Q: The target is a PemK/MazF family toxin of a type II toxin-antitoxin system, from Phenylobacterium sp.

Target sequence: MALPKPDVGLVIRFNYLWRRERDQGRDNARHPRPCAIILSHRRAADGLTIVMVAPITHSAPTADEQALEIPLRVKDHLGLDDARSWVVTDEVNEFAWPGFDL

Starting minibinder: MKRRSFKESIEEYMEMGEWLRENGYLEIAARIYFLMDLLYILVKLYGDDEDEFEFDLDEESDDDELAEIARIFKKLDELLEKAEEIKKSQ

Folding the sequences together gives this model.
Amino acid sequence: MALPKPDVGLVIRFNYLWRRERDQGRDNARHPRPCAIILSHRRAADGLTIVMVAPITHSAPTADEQALEIPLRVKDHLGLDDARSWVVTDEVNEFAWPGFDL
Amino acid sequence: MKRRSFKESIEEYMEMGEWLRENGYLEIAARIYFLMDLLYILVKLYGDDEDEFEFDLDEESDDDELAEIARIFKKLDELLEKAEEIKKSQ
């Protein structure tokens, strides 16, 4: 399995649904958020490409295990702002690519 | 101690990430996958030829770019060790 090509699709705007919102009974988010594409894979049952995404935040984590900082050189390469950003890795969403709510 | 190949290391991380995802350990798999994405970008920016990139892991290098790359590899190796422990406990 080859790595996804991260140069173009690494950061997308996606209607990310936080676990807390799901636990409150919501089934969709109302606002797109920047998300990192973590992985894509083909689901054998139907051949759809499924992507895994995680949200990006400007809020520093309280513990390193909760999030990973995006290096400034990577942010510059991807055309993101120069404020510090983290990918929150203790939760993810998956959806079929291309996502209908991009 | 030994020089590391970017390509061989990526193959090892991907295999473990795949096992983790298939077995429901999505959070640690996500950390591995994202760090690999960062690593790919940083190595490409550093040397242009990721297939031939070899390195010594030195987080204290005077070359800030190499030090950053080394820190990501070390974090990936730590995650790989955790994943191997999870796999052995099954």

A: Every structure and every change in binding here is a prediction, not a measurement.

Q: What does lysine in place of the binder's Glu68 do?

A: The mutant ranks far lower. Glu68, in the third helix, rests against the target's Pro71, and with lysine the model cannot place the binder reliably. A positive charge may be unwelcome near the target's Arg73.

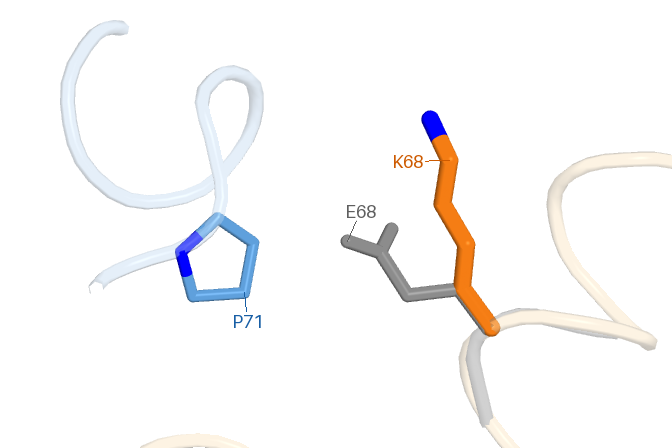
Lysine in place of Glu68, overlaid on the earlier pose near the target's Pro71, with the old side chain gray, the new one orange and target residues blue. Here and below, any dashes link polar atoms that lie close in one sampled model; only those that persist from model to model count as bonds in the text.

Q: And proline in place of the binder's Asp37?

A: Binding is much less likely, by the model. Asp37 touches the target's Leu10 from the middle of the second helix, and the mutant has no dependable pose. Proline lacks a backbone hydrogen bond donor, so it probably disrupts this helix, which supplies most of the interface.

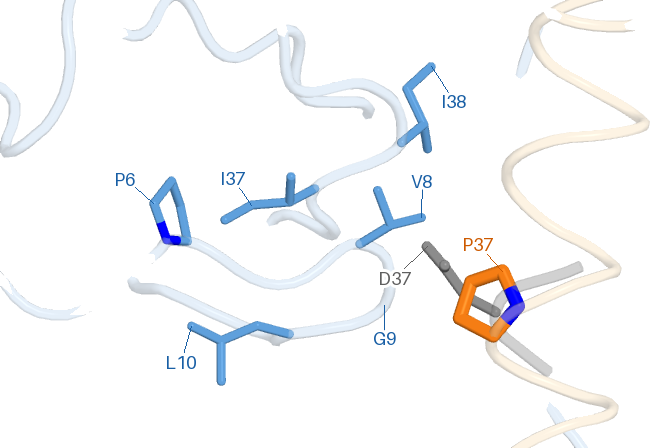
Proline in place of Asp37, near the target's Val8, Gly9 and Leu10.

Q: What about isoleucine in place of both Ala30 and Leu42, glutamate in place of Asp37 and aspartate in place of Glu65 in the binder?

A: The ranking is about the same, so the starting design remains the current lead. Ile30 presses against the target's Ile38, Thr89 and Val92, which alanine only grazes, while Glu37 trades the target's Leu10 for Lys5. Ile42 keeps the contact with the target's Val74, and Asp65 keeps the salt bridge to its Arg73. Preserved chemistry may explain the tolerance.

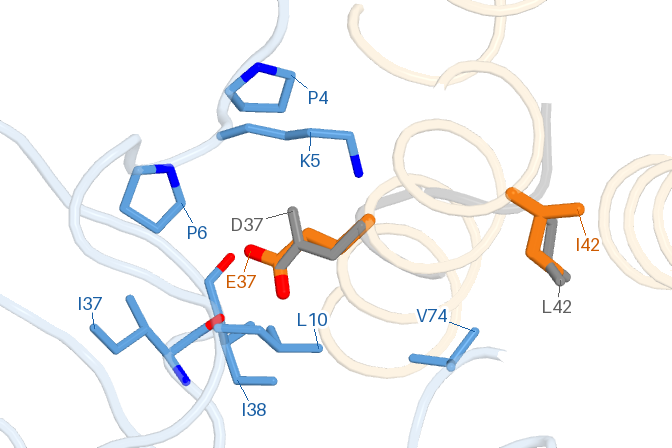
Glutamate in place of Asp37 and isoleucine in place of Leu42, with the target's Lys5, Leu10 and Val74.

Q: How does valine in place of the binder's Leu38 fare?

A: It ranks higher and becomes the current lead. Leucine touches the target's Pro71 and Val74, whereas valine reaches only Pro71. Elsewhere, the binder's Arg21 gains a hydrogen bond to the target's His41, and its Ala30 settles against the target's Thr89 and Val92. The smaller side chain may let the second helix sit better.

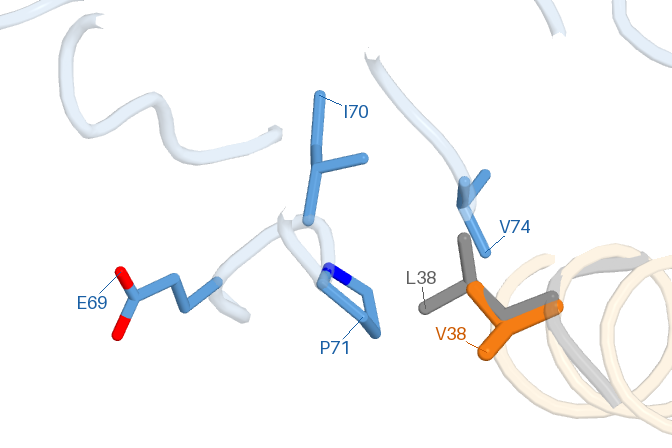
Valine in place of Leu38, beside the target's Pro71 and Val74.

Q: Suppose the binder takes serine in place of both Arg31 and Ile41, isoleucine in place of Asp37 and glutamine in place of Glu65?

A: That mutant ranks far below the current lead. Ser31 hydrogen bonds to the target's Thr89 but gives up arginine's contacts with Gln66 and Leu68. Ser41 no longer reaches the target's Leu78, and Gln65 cannot keep the salt bridge to Arg73, though Ile37 adds a contact with the target's Gly9. The binder's Arg21 also leaves the target's His41. The losses may add up, but no substitution can be singled out.

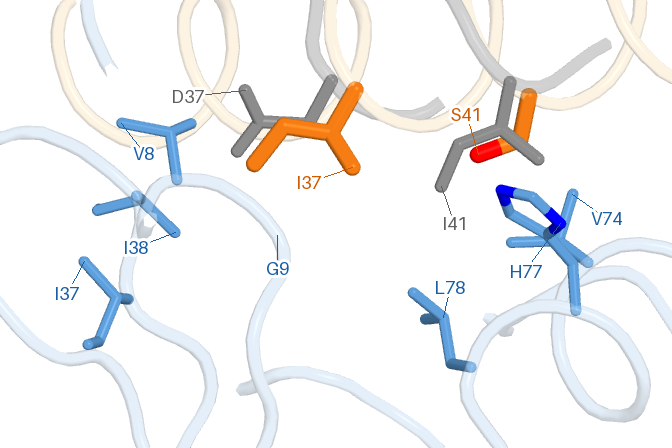
Isoleucine in place of Asp37 and serine in place of Ile41, with the target's Val8, Val74, His77 and Leu78.

Q: What follows from alanine in place of Arg21, isoleucine in place of Leu26, glutamate in place of Asp37 and aspartate in place of Glu68?

A: By the model, this binder is far less likely to bind. Its position is too uncertain for new contacts to be read. Alanine cannot reproduce the first-helix arginine's hold on the target's Leu39, His41 and Met52, but the other substitutions could matter as much.

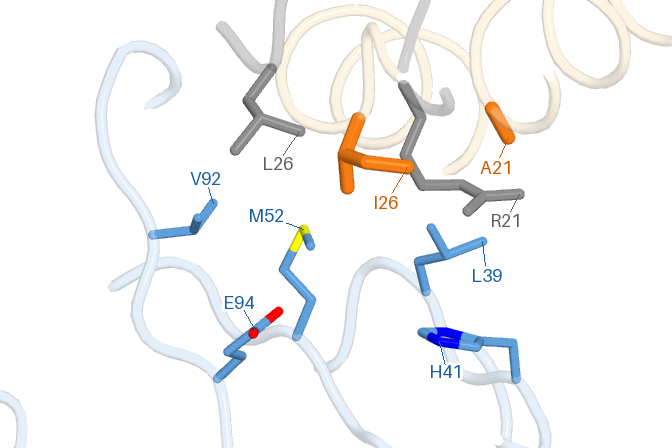
Alanine in place of Arg21 and isoleucine in place of Leu26, near the target's His41, Met52 and Val92.

Q: And proline in place of the binder's Glu50?

A: The ranking is essentially unchanged, and the current lead stays. Neither residue makes lasting contact with the target, and a loop plausibly accommodates proline better than a helix does.

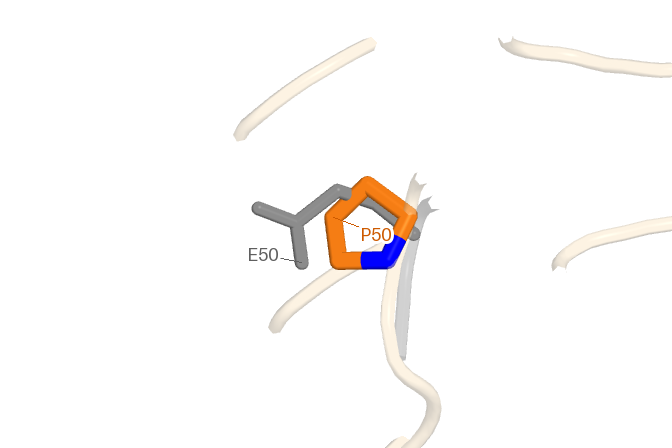
Proline in place of Glu50, with no target residue near enough to show.

Q: How about glutamate in place of Arg31, phenylalanine in place of Tyr33, asparagine in place of Leu42 and glutamine in place of Glu68?

A: The binder ranks much lower, and no reliable complex emerges. In the current lead, Arg31 hydrogen bonds to the target's Gln66, Tyr33 lies against its Leu39 and Met52, and Leu42 meets its Val74. Reversing a charge near the target's Glu65 and Asp90, or putting a polar group against valine, could each be costly.

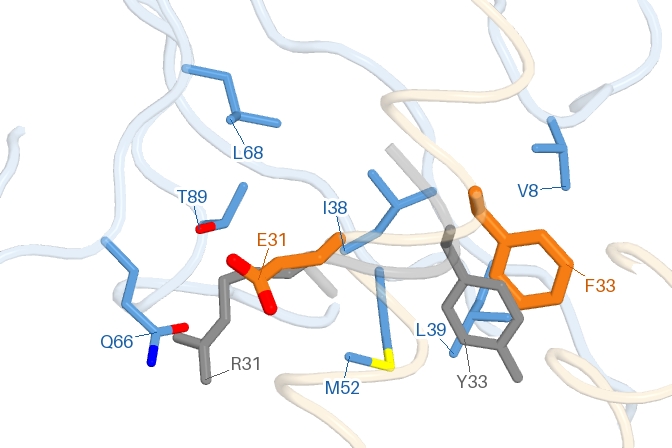
Glutamate in place of Arg31 and phenylalanine in place of Tyr33, near the target's Leu39, Met52, Gln66 and Leu68.

Q: What does aspartate in place of the binder's Glu68 do alone?

A: It makes binding far less likely, by the model. Aspartate forms a salt bridge to the target's Arg73, which glutamate only brushes, and the binder's Arg31 gains hydrogen bonds. However, the binder's Arg21 loses its bond to the target's His41, and its Ala30 leaves Thr89 and Val92. The shorter acid may pull the binder out of position.

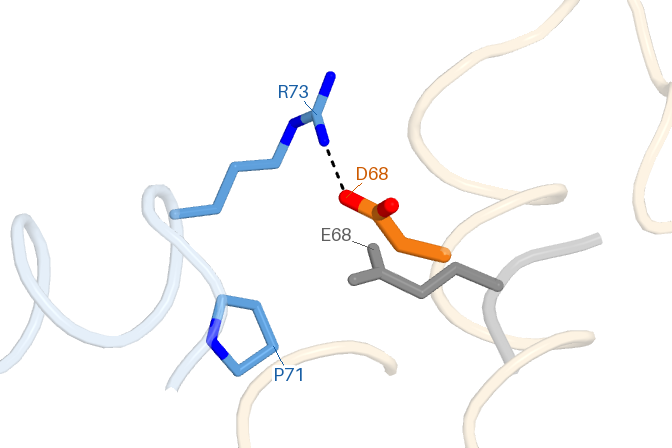
Aspartate in place of Glu68, beside the target's Pro71 and Arg73.

Q: And glutamine in place of the binder's Glu27?

A: This mutant ranks higher and takes over as the current lead. Glutamate, early in the second helix, lies against the target's Asp90. Glutamine keeps that contact and hydrogen bonds to the aspartate's backbone, probably also relieving repulsion between acids. The binder's Arg21 gains a salt bridge to the target's Glu94 and its Leu26 meets Met52 and Val92, although its Arg31 loses the bond to Gln66.

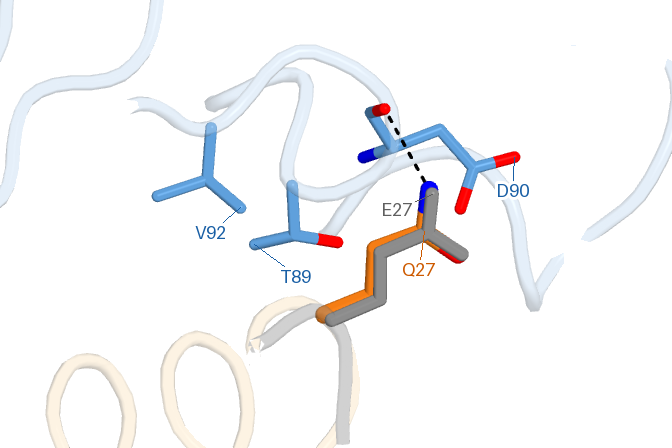
Glutamine in place of Glu27, by the target's Thr89, Asp90 and Val92.

Q: What happens with asparagine in place of Arg31, phenylalanine in place of Tyr33, leucine in place of Asp37 and tryptophan in place of Val38?

A: The mutant ranks far lower. The model cannot dock this binder with confidence. Asparagine cannot supply Arg31's salt bridge to the target's Asp90, and tryptophan may be too bulky beside the target's Pro71, but these effects cannot be separated.

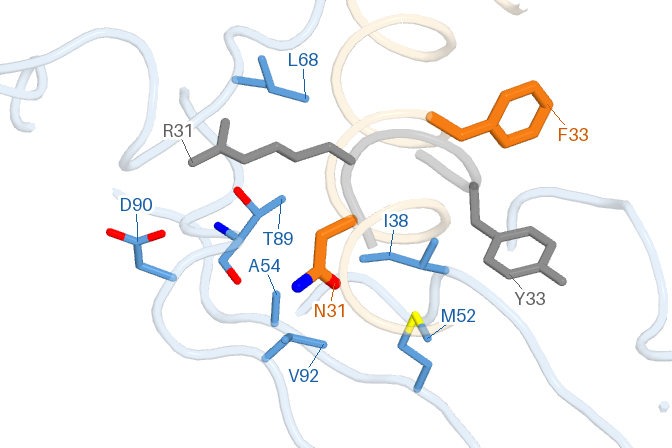
Asparagine in place of Arg31 and phenylalanine in place of Tyr33, overlaid on the earlier pose near the target's Met52, Leu68 and Asp90.

Q: And a binder with proline in place of Lys2, glutamate in place of Ile28, threonine in place of Gly47 and histidine in place of Glu65?

A: It is more likely to bind, by the model, and all these substitutions enter the current lead. Positions 2, 28 and 47 make no steady contact with the target before or after. His65 still touches the target's Arg73 but loses the salt bridge. The contacts do not explain the gain.

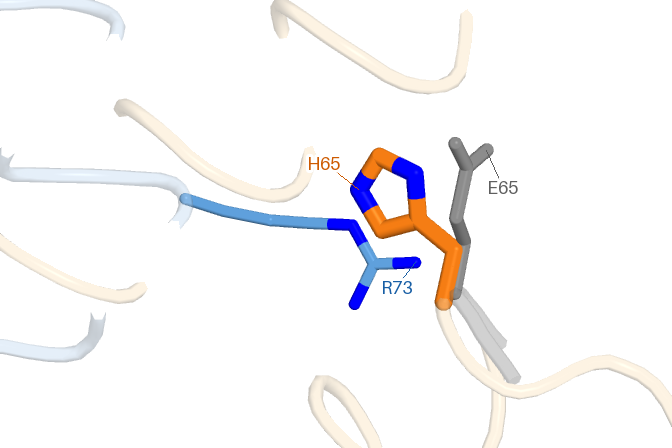
Histidine in place of Glu65, next to the target's Arg73.

Q: What about methionine in place of the binder's Gln27?

A: It ranks below the current lead. Methionine still touches the target's Asp90 but loses the hydrogen bond to its backbone, even as the binder's Arg31 regains one to the target's Gln66. This suggests that position 27 benefits from a polar amide beyond simply being uncharged.

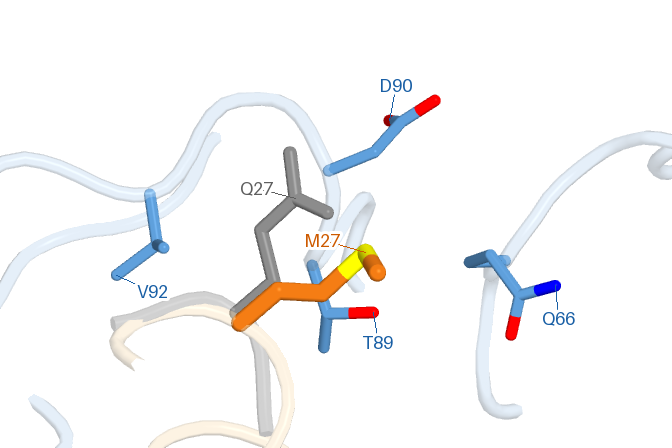
Methionine in place of Gln27, near the target's Gln66 and Asp90.

Q: How does the binder fare with valine in place of Glu18, glutamine in place of Arg31, isoleucine in place of Leu35 and aspartate in place of Leu45?

A: Its ranking is much lower. Val18 loses the target's Pro6, and Asp45 nearly loses His77. Ile35 stays on the target's Leu68, while Gln31 leaves it and hydrogen bonds to Gln66 and the Thr89 backbone. The binder shifts, taking its Arg21 off the target's His41 and Met52, so the new bonds apparently fail to compensate.

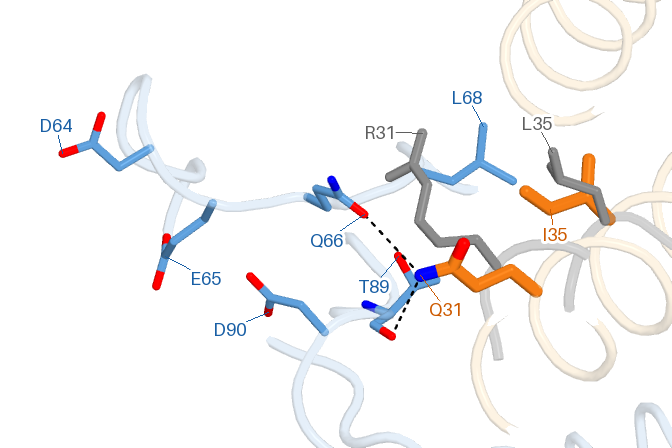
Glutamine in place of Arg31 and isoleucine in place of Leu35, with the target's Gln66, Leu68 and Thr89.

Q: And lysine in place of the binder's Leu26?

A: Binding is less likely, by the model. Leucine nestles against the target's Val92, Asn93 and Glu94, and lysine exchanges that for a salt bridge to Glu94. Nonpolar packing seems worth more here than an ion pair.

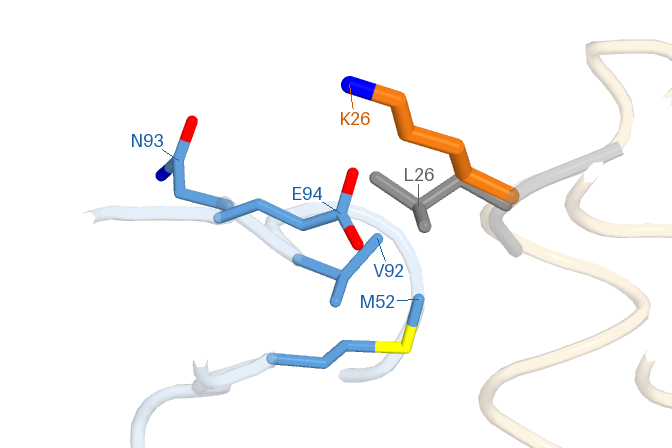
Lysine in place of Leu26, by the target's Val92, Asn93 and Glu94.

Q: What comes of arginine in place of both Glu18 and Tyr33, valine in place of Ala30 and tyrosine in place of Leu35 in the binder?

A: This mutant ranks far lower. Arg18 loses the target's Pro6, Arg33 leaves Met52 and hydrogen bonds to the Ile38 backbone, Val30 trades Val92 for Ile38 and Leu39, and Tyr35 stays on Leu68. The binder's Arg21 also loses its bond to the target's His41. Added bulk and charge may jointly unsettle the fit.

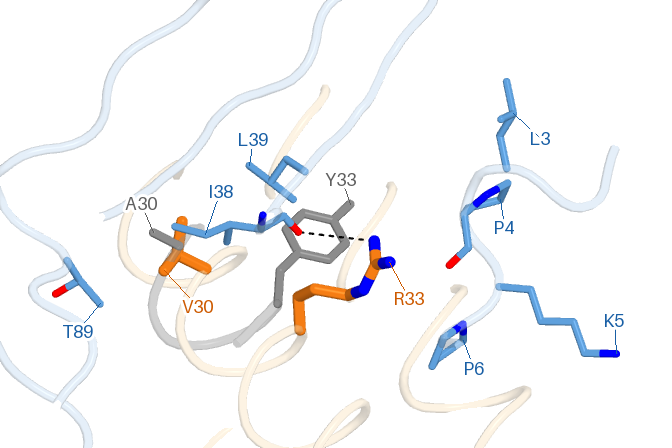
Arginine in place of Tyr33 and valine in place of Ala30, with the target's Ile38, Leu39 and Thr89.

Q: Which design is best overall?

A: The one carrying Pro2, Gln27, Glu28, Val38, Thr47 and His65. It ranks far above the start, with a confidently predicted interface.

Final sequence: MPRRSFKESIEEYMEMGEWLRENGYLQEAARIYFLMDVLYILVKLYTDDEDEFEFDLDEESDDDHLAEIARIFKKLDELLEKAEEIKKSQ

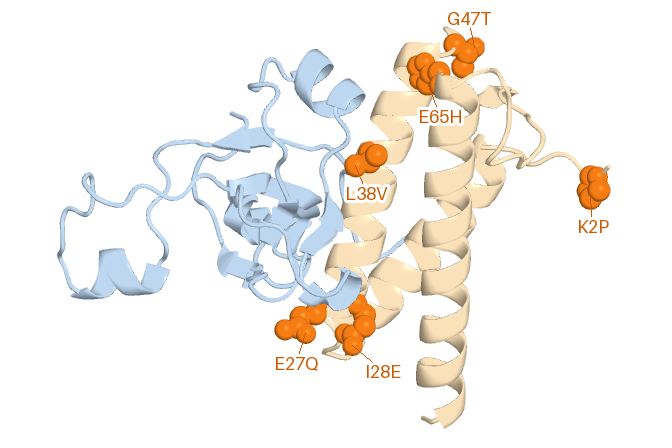
The final complex, with the target pale blue, the binder pale orange and side chains that differ from the start as orange spheres.

Q: What does this target want from a binder?

A: The predictions favor a largely nonpolar face on the binder's second helix. Phe34, never varied, sits among the target's Leu10, Ile38, Leu68, Ile70 and Val87. The binder's Tyr33 covers the target's Leu39 and Met52, while its Ile41, Leu42 and Leu45 line the target helix bearing Val74 and His77. Single substitutions support valine at binder position 38 and leucine at 26.

Around that face, the predictions favor glutamine at 27 for the target's Asp90 backbone and glutamate at 68 beside its Arg73. The binder's Arg21, reaching the target's His41 and Glu94, and its Arg31, against Leu68 and Thr89, also look worth keeping, though both are replaced only in combinations.

The predictions disfavor proline at binder position 37, lysine at 26 or 68, aspartate at 68 and methionine at 27. A new salt bridge is no assurance of a higher ranking when it costs contacts elsewhere.